The target is a 2Fe-2S ferredoxin.

Target sequence: MEKPKHHIFVSASFRLTGKQKGFCQGKDAAEIVQMIAEEIDNQGVSDEIMVSTTGCLNLCDQGPIVIVYPENVWYGGVTSEDAEDIVSAVLGGTVVERLVIT

Starting antibody Fv, with heavy (HC) and light (LC) chains each numbered sequentially: VH: EVQLVESGGGLVKPGGSLRLSCAASGFTFSSRRMHWVRQTPEKRLEWVATITKSGSRTNFPDSVKGRFTISRDNAKNSLYLQMNSLRAEDTAVYYCARDGGGSFGSYRYAMNVWGQGTTVTVSS VL: DIVMTQTPLSLSVTPGQPASISCKSSQRLISVLGANRLNWYLQKPGQSPQLLIYYASNRFSGVPDRFSGSGSGTDFTLKISRVEAEDVGVYYCMQSVGTSRTFGGGTKVEIK

Structure prediction before any mutation:
């Protein structure tokens, strides 16, 4: 596999090791990851964009979280319905403004 | 009830231009990719354009690339196909079609609703 | 450029008998997530096309269970277990891998 030009990270809900802080409830990173991956495939850019999960980023109240590198764009409140817009924004060199967190 | 209604077809000379419209109702138009597909007199189906939900990206086959433009106005629930430099082989019934779109494992990238079509004839 | 080849070009079927339509692609139609991006449409006389089967084998809402799709990779089949008069029309397969969409040439189904 070639190194991608862009890497999209989707936060996942994990139990914090050593402490019970609760789960990032109501968030399903797997669905978001799969929809982003399908859109990458649909656009024919699987050699340019990679999508992966992360562990919980302790931002669950703003989540689900999606992060794009090298652009360093952070999105919150993401659903699987946003996948097309996120991939399109990466390819177009822009951002999905409604989702951006500061 | 979900509906797609095409309009704007007609008779055009080679080299001419024509703009097709598709009026959508009964669903959230801005949430779905949209397509144009044409059917030739020989009854072959040919995909001619796709546009993303926001309109930010479009795709075309080589046969129409550079001559056709697809656009949408989400505030008016309308899809458009601008056809320039028309040729005899562009003669067809033009359908607008809604992408399945849905959640995981649904019928995404299939065309689950089609309009009735509008006829374009390119002839001297 | 994915070429879709349908066979046969036409079928004449006695009512109540099965029918089978083949669709072969020049390339594998499997997405990166393992989905077969092959769809089947029916165009009844005087109507626009309608979706029957998506992702090779899933019946679209309202499609009778006498329709079934199968296959993977490059070879796909649509079967009608018992053809009825309302099944008359032209059947098309379509690939939806990547950015392009390509239809097969169509198979006309008639009642004899």
């Amino acid at each position: 596999m070639e190194k991608p030009k862009h890497h999209i990270f989707v936060s996942a809900s994990f139990r914090l090791t050593g402490k019970q802080k609760g789960f990032c409830q109501g968030k399903d990173a797997a669905e978001i990851v799969q929809m982003i991956a399908e859109e990458i495939d649909n656009q024919g850019v699987s050699d340019e964009i990679m999508v992966s999960t992360t562990g919980c980023l302790n931002l669950c109240d703003q989540g689900p979280i999606v992060i794009v590198y090298p652009e360093n764009v952070w999105y919150g409140g993401v659903t699987s319905e946003d996948a097309e817009d996120i991939v399109s924004a990466v390819l177009g060199g822009t951002v999905v403004e409604r989702l951006v967190i500061t | 009830e979900v509906q797609l209604v095409e309009s704007g077809g007609g008779l055009v000379k080679p080299g001419g231009s024509l703009r097709l419209s598709c009026a959508a109702s009964g669903f959230t138009f801005s949430s779905r990719r949209m397509h144009w597909v044409r059917q030739t007199p020989e009854k072959r189906l040919e995909w001619v354009a796709t546009i993303t939900k926001s309109g930010s990206r479009t795709n075309f086959p080589d046969s129409v690339k550079g001559r056709f433009t697809i656009s949408r106005d989400n505030a008016k629930n309308s899809l458009y196909l601008q056809m320039n430099s028309l040729r005899a082989e562009d003669t067809a019934v033009y359908y607008c079609a809604r992408d399945g779109g849905g959640s995981f494992g649904s019928y995404r990238y299939a065309m689950n609703v089609w309009g009735q079509g509008t006829t374009v004839t390119v002839s001297s | 450029d994915i070429v879709m080849t349908q066979t046969p070009l036409s079928l004449s079927v006695t009512p109540g008998q099965p029918a089978s339509i083949s669709c072969k692609s020049s390339q594998r139609l499997i997405s990166v997530l393992g989905a077969n991006r092959l769809n089947w449409y029916l165009q009844k006389p005087g109507q626009s096309p309608q979706l029957l089967i998506y992702y090779a084998s899933n019946r679209f809402s309202g499609v009778p269970d006498r329709f079934s799709g199968s296959g993977s990779g490059t070879d796909f089949t649509l079967k009608i277990s018992r053809v009825e008069a309302e099944d008359v029309g032209v059947y098309y397969c379509m690939q939806s891998v990547g950015t392009s969409r390509t239809f097969g040439g169509g198979t006309k189904v008639e009642i004899k």

All structures and effects here are computed predictions, and none has been measured in a lab.

The first mutant changes HC Thr52 to Lys and HC Tyr109 to Ser. The threonine, in CDR-H2, rests against target Glu84, while the tyrosine, in CDR-H3, hydrogen-bonds to target Glu39 and touches Asn42. Binding-wise, this variant is predicted to be impaired, and the starting design remains the incumbent. The mutant cannot be placed reliably on the target. Losing the tyrosine's reach may matter, but the effects of the edits cannot be separated.

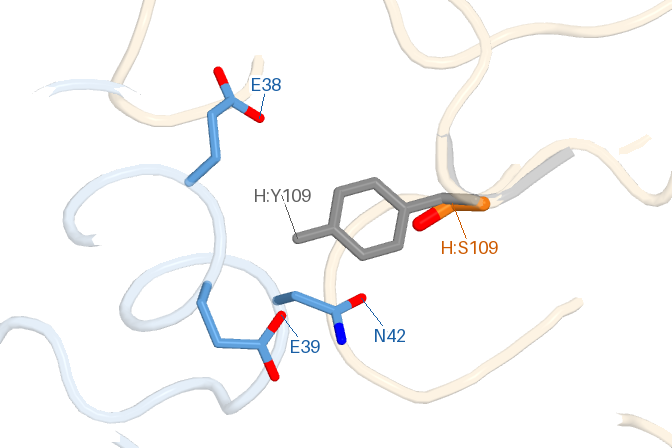
HC Tyr109 to Ser, overlaid on the earlier pose, with the old side chain in gray, the new one in orange and target Glu38, Glu39 and Asn42 in blue. Each close-up shows one of several predicted models, with close polar atoms joined by dashes; a bond that most other predictions lack is treated as absent in the text.

HC Gly102 to Val, in CDR-H3, is paired with LC Ser31 to Tyr, in CDR-L1. The glycine has no steady contact, and the serine only grazes target Glu38 and Asp41. With these edits, affinity is expected to decrease. No dependable pose emerges, so crowding by either larger side chain is only a guess.

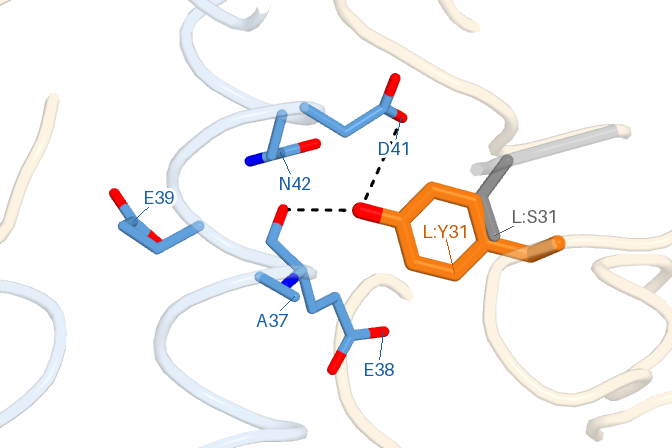
LC Ser31 to Tyr, with target Glu38, Asp41 and their neighbors.

HC Lys53 to Asn alters a CDR-H2 residue that hydrogen-bonds to the backbone of target Glu81, lies against Glu84 and bonds to that glutamate through its own backbone. For this variant, predicted binding deteriorates. Its placement is uncertain, but a short, neutral side chain plausibly suits this acidic patch less than a long, positive one.

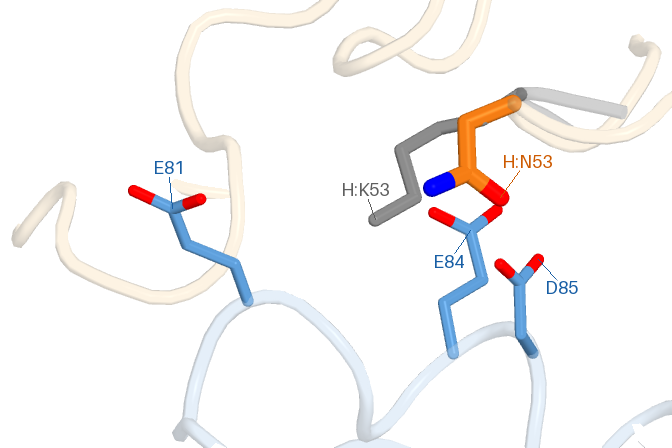
HC Lys53 to Asn, with target Glu81, Glu84 and Asp85.

HC Gly102 to Ser, made alone, puts a small polar side chain where there is no steady target contact. Binding-wise, the variant is predicted to be greatly improved, and it becomes the incumbent. The serine only brushes target Met35, Ser80 and Glu81, but the backbone of nearby HC Phe104 gains a hydrogen bond to target Ser80. Meanwhile HC Arg33 loses its salt bridge to target Glu39, and LC Arg101 its hydrogen bond to target Asn42. Serine is less flexible than glycine and may settle the loop in a useful shape. The branched valine tried earlier may fit less well, or may have been let down by its partner edit.

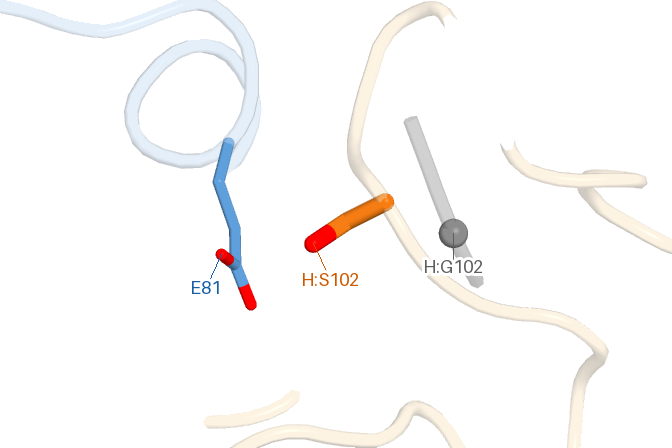
HC Gly102 to Ser near target Glu81, with the old binder overlaid on the new pose.

HC Lys53 to His, on the new incumbent, replaces the lysine that engages target Glu81 and Glu84. With histidine here, affinity is expected to decrease sharply. No reliable bound structure results. Like asparagine, histidine is shorter than lysine and mostly uncharged, which again suggests a need for reach, charge or both.

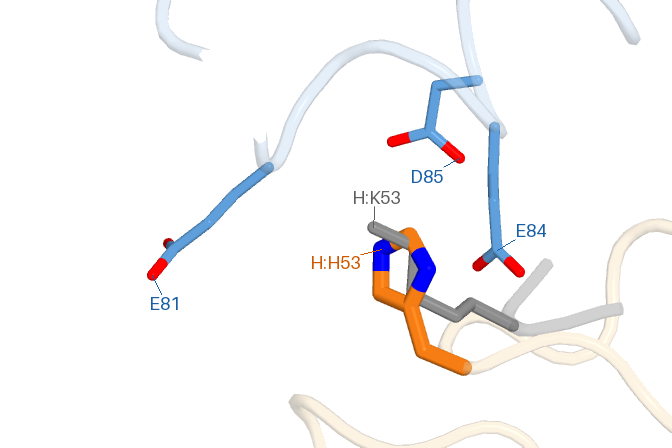
HC Lys53 to His, with target Glu81, Glu84 and Asp85.

HC Arg57 to Thr shortens a CDR-H2 side chain that, in the incumbent, lies against target Ser88 and Leu91. For this variant, predicted binding improves, and the edit is carried forward. The threonine hydrogen-bonds to target Ser88 and touches Gln43. HC Asn59 also gains a hydrogen bond to target Gln43, while HC Arg33 loses its packing against target Glu84 but keeps the salt bridge. A compact hydroxyl side chain seems to fit this uncharged spot better than arginine.

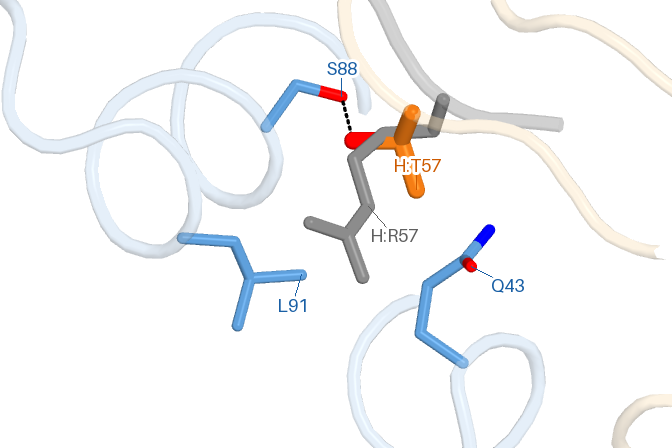
HC Arg57 to Thr, with target Gln43, Ser88 and Leu91.

In CDR-L3, LC Gly98 to Lys comes with LC Thr99 to Leu. The glycine skims target Asp41 and Asn42, and the threonine sits against Gln43. Binding-wise, the variant is predicted to be severely impaired. The lysine forms a salt bridge with target Asp41, and the leucine still meets Gln43. Contacts also shift across the heavy chain: HC Arg33 and Arg108 gain salt bridges to target Glu39, but HC Phe104 loses its backbone bond to target Ser80, and HC Thr57 its contact with target Gln43. The added charge pairs may come at the cost of a poorer overall seating.

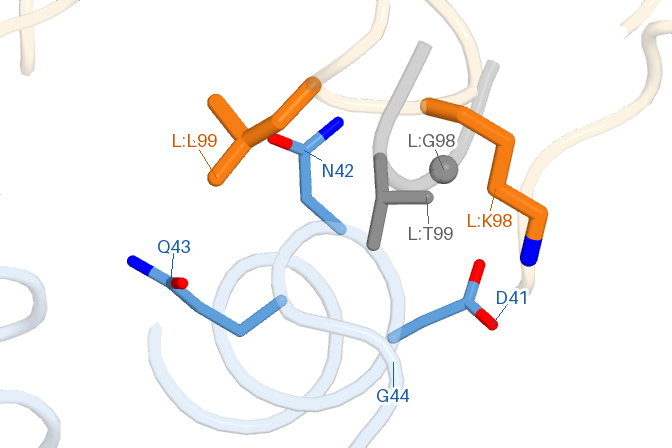
LC Gly98 to Lys and LC Thr99 to Leu, with target Asp41, Asn42, Gln43 and Gly44.

LC Leu33 to Lys puts a charge on a CDR-L1 residue that nestles against target Gln34 and Glu38. With this edit, affinity is expected to fall steeply. The mutant has no trustworthy pose. Although lysine could in principle pair with the glutamate, the site probably prefers leucine's branched, nonpolar surface, and LC Arg37 already supplies a countercharge.

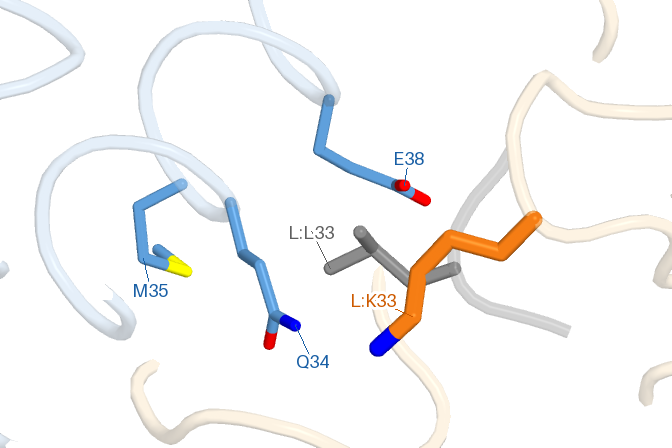
LC Leu33 to Lys, with target Gln34, Met35 and Glu38.

The next mutant combines HC Arg33 to Phe, in CDR-H1, with HC Tyr109 to Leu. In the incumbent, the arginine forms a salt bridge with target Glu84 and the tyrosine touches Asn42. For this variant, predicted binding deteriorates badly. Its contacts cannot be read with confidence. Phenylalanine cannot keep the salt bridge, and leucine lacks the tyrosine's ring and hydroxyl, so either edit could be responsible.

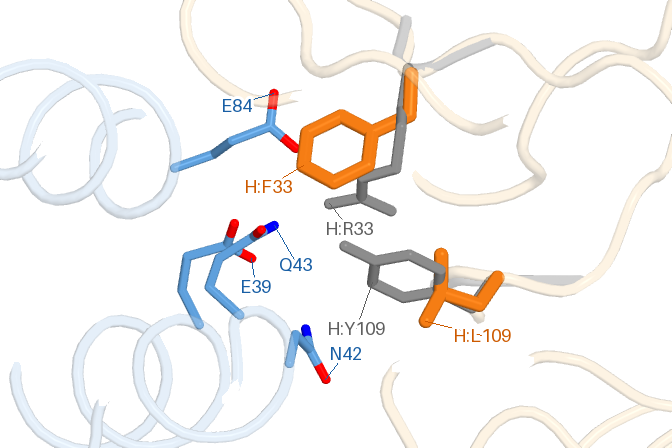
HC Arg33 to Phe and HC Tyr109 to Leu, overlaid on the earlier pose, with target Glu39, Asn42, Gln43 and Glu84.

LC Val32 to Asn and LC Arg37 to Tyr both fall in CDR-L1. The valine leans on target Glu38 and Asp41, while the arginine makes a salt bridge to Glu38 and a hydrogen bond to Asn42. Binding-wise, the variant is predicted to be heavily impaired. No clear docking is found. The pair gives up both a nonpolar side chain and a positive charge at target Glu38, and either loss may contribute.

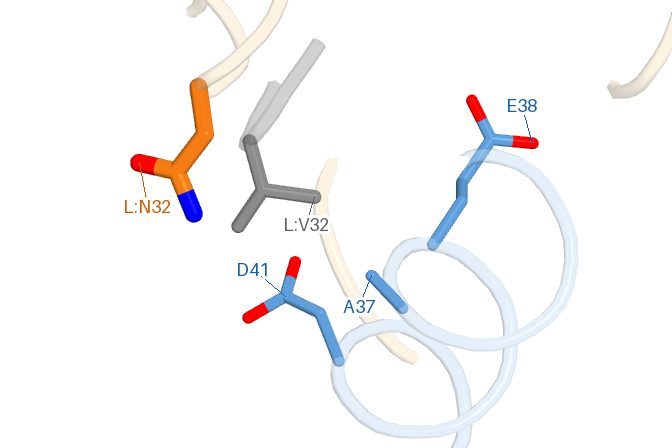
LC Val32 to Asn, overlaid on the earlier pose, with target Ala37, Glu38 and Asp41.

HC Lys53 to Val is made together with LC Arg37 to Ile. The lysine now has a salt bridge to target Asp85 besides its contacts with Glu81 and Glu84, and the arginine holds target Glu38 and Asn42. With both replaced, affinity is expected to decrease sharply. The bound arrangement is unresolved. Removing positive charge from separate acidic patches is a likely cause, though each edit's share is unknown.

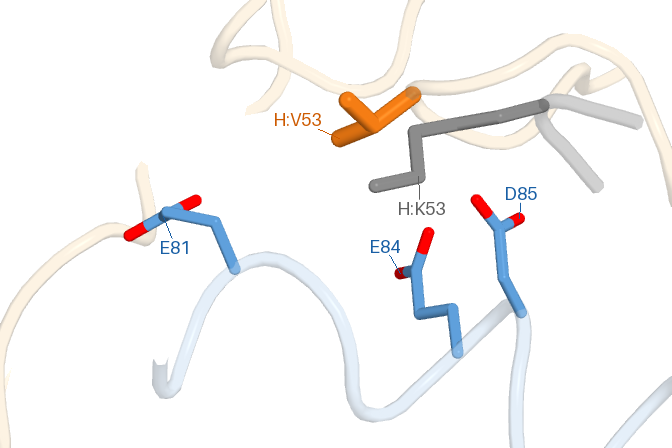
HC Lys53 to Val, with target Glu81, Glu84 and Asp85.

HC Phe104 to Arg replaces a CDR-H3 residue whose ring lies across target Glu31, Gln34 and Met35 and whose backbone bonds to Ser80. For this variant, modelled binding deteriorates. The arginine touches target Glu31 and hydrogen-bonds to Gln34, but the Met35 and Ser80 contacts are gone. A salt bridge regained between HC Arg33 and target Glu39 apparently does not make up for them.

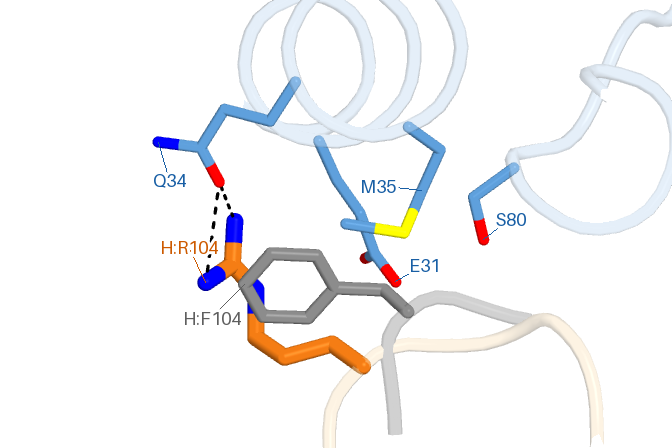
HC Phe104 to Arg, with target Glu31, Gln34, Met35 and Ser80.

HC Phe104 to Ser exchanges the same ring, on target Glu31, Gln34 and Met35, for a small hydroxyl side chain. Binding-wise, this variant is also predicted to be impaired. The serine touches target Glu31 and hydrogen-bonds to it through side chain and backbone, but leaves Gln34, Met35 and Ser80. Both polar replacements gain hydrogen bonds and still fare worse, which suggests that covering the methionine and keeping the bond to target Ser80 matter more.

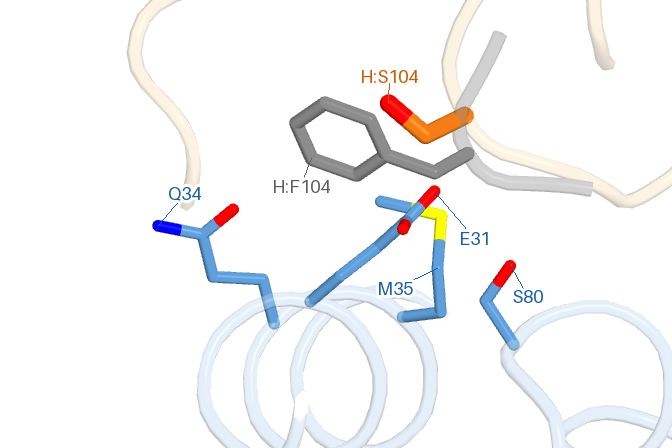
HC Phe104 to Ser, with target Glu31, Gln34, Met35 and Ser80.

HC Thr57 to Gln lengthens the residue that touches target Gln43 and hydrogen-bonds to Ser88. With this edit, affinity is expected to stay about the same, and the incumbent keeps its threonine. The glutamine rests on target Ser88 and Leu91, HC Asn59 loses its bond to target Gln43, and HC Arg33 regains packing against target Glu84. These changes seem to cancel. Since arginine touches the same residues as glutamine, its drawback here may be its charge or extra length.

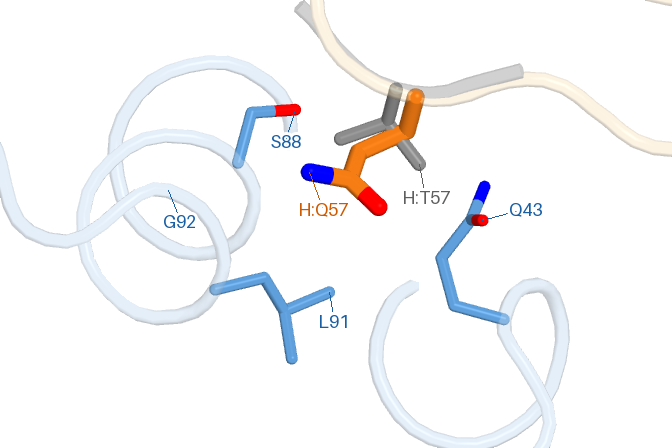
HC Thr57 to Gln, with target Gln43, Ser88, Leu91 and Gly92.

LC Val32 to Ala trims the side chain that sits against target Glu38 and Asp41. For this variant, predicted binding weakens. The alanine reaches only Asp41, although HC Tyr109 gains a hydrogen bond to target Glu39. Valine's extra methyl groups probably provide useful packing against target Glu38.

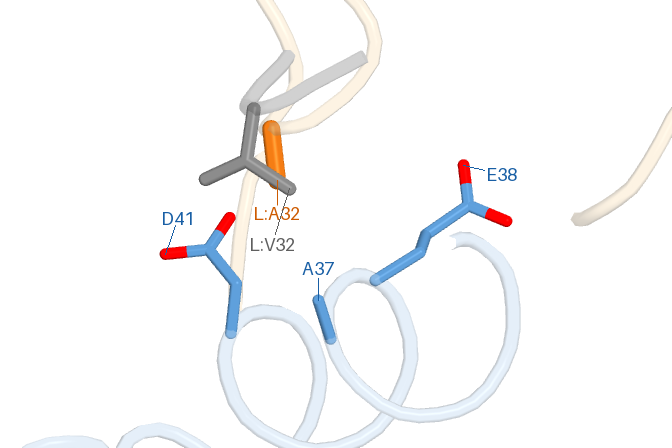
LC Val32 to Ala, with target Ala37, Glu38 and Asp41.

In CDR-H2, HC Thr52 to Leu is combined with HC Ser56 to Leu. The threonine lies against target Glu84, and the serine just reaches Ser88. Binding-wise, the variant is predicted to be improved, and both edits join the incumbent. HC Leu52 keeps the contact with target Glu84, and HC Leu56 settles against target Ser88. Elsewhere, HC Arg33 adds packing against target Glu84, HC Tyr109 hydrogen-bonds to target Glu39, and LC Thr99 forms a backbone-to-backbone bond with target Asn42. The added nonpolar bulk may seat the Fv more snugly, but neither leucine can be credited alone.

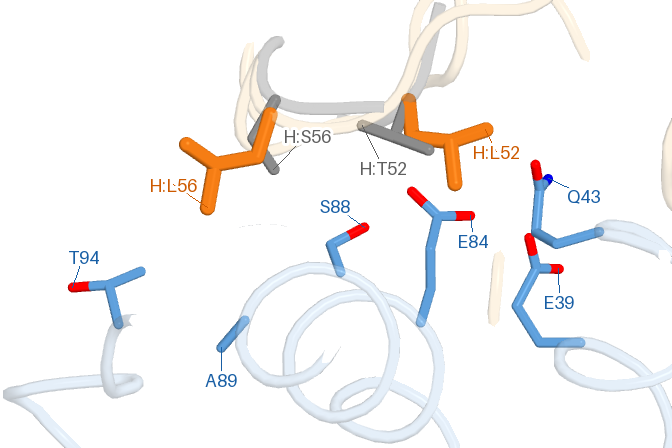
HC Thr52 to Leu and HC Ser56 to Leu, with target residues including Glu39, Gln43, Glu84 and Ser88.

HC Ser103 to Thr adds a methyl group to a CDR-H3 residue in contact with target Glu81. With this edit, affinity is expected to stay put, so the serine is retained. The threonine makes the same contact and nothing else shifts, suggesting that the methyl is tolerated but adds little.

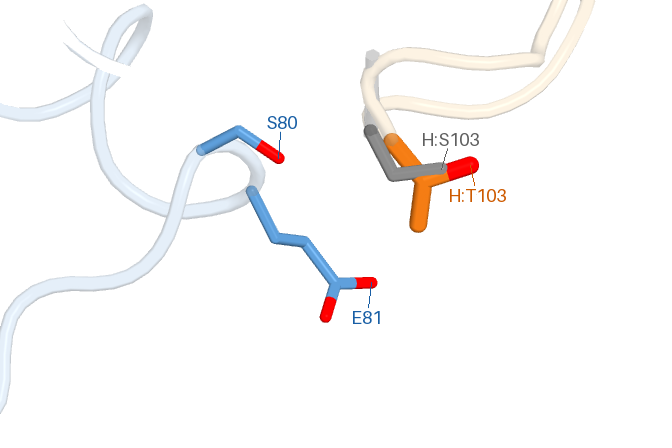
HC Ser103 to Thr, with target Ser80 and Glu81.

HC Leu52 to Lys places a positive charge where the leucine rests on target Glu84. For this variant, predicted binding deteriorates greatly, and the leucine stays. The lysine keeps that packing and forms salt bridges with target Glu39 and Glu84, while HC Tyr109 gains hydrogen bonds to target Glu38 and Asn42. However, HC Lys53 loses its packing and backbone bond to target Glu84, and HC Leu56 leaves target Ser88. The new charge pairs appear to unseat the rest of CDR-H2, and lysine here may have hurt the first mutant too.

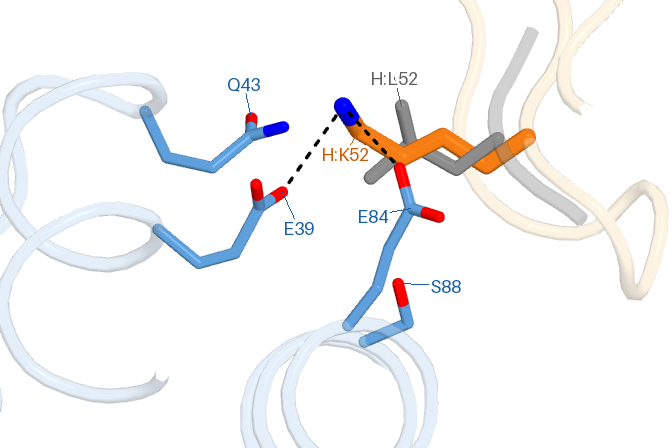
HC Leu52 to Lys, with target Glu39, Gln43, Glu84 and Ser88.

The best design of the series carries HC Thr52 to Leu, Ser56 to Leu, Arg57 to Thr and Gly102 to Ser. It is predicted to bind far better than the starting design, with a confidently modelled interface.

Final sequence: VH: EVQLVESGGGLVKPGGSLRLSCAASGFTFSSRRMHWVRQTPEKRLEWVATILKSGLTTNFPDSVKGRFTISRDNAKNSLYLQMNSLRAEDTAVYYCARDGGSSFGSYRYAMNVWGQGTTVTVSS VL: DIVMTQTPLSLSVTPGQPASISCKSSQRLISVLGANRLNWYLQKPGQSPQLLIYYASNRFSGVPDRFSGSGSGTDFTLKISRVEAEDVGVYYCMQSVGTSRTFGGGTKVEIK

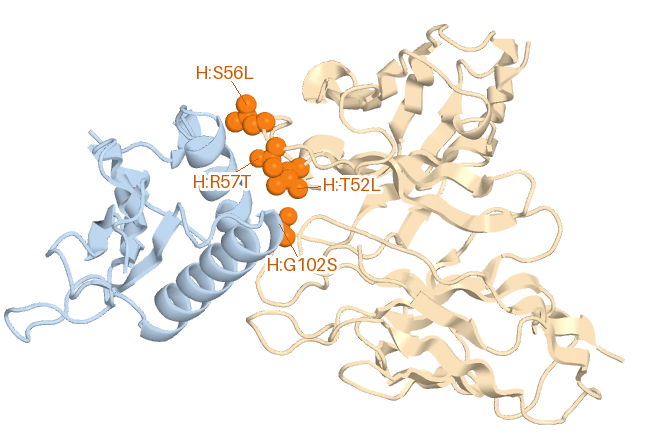
The whole final complex, with the target in pale blue, the binder in pale orange and side chains that differ from the start as orange spheres.

On this acidic, mostly helical surface, the predictions favor positive charge at particular positions: HC Lys53 by target Glu81 and Glu84, HC Arg33 at target Glu84, and LC Arg37 and HC Arg108 at target Glu38. Of these, only the lysine is tested by single edits. They also favor nonpolar packing from HC Phe104 over target Glu31, Gln34 and Met35, and from LC Val32 and Leu33 along target Gln34, Glu38 and Asp41. HC Tyr109 and LC Thr99 cover target Glu39, Asn42 and Gln43, though each is changed only alongside another edit.

The largest predicted gain comes from serine in place of glycine at HC 102, probably through the shape of CDR-H3. In CDR-H2, the favored combination is leucines at HC 52 and 56, against target Glu84 and Ser88, with a neutral polar residue such as threonine or glutamine at HC 57. The predictions argue against shortening HC Lys53, trimming LC Val32 or making HC Phe104 polar. They also argue against adding a positive residue merely because a carboxylate is near: every mutant that does so, at HC 52, HC 104, LC 33 or LC 98, is predicted to bind worse, even where new salt bridges form.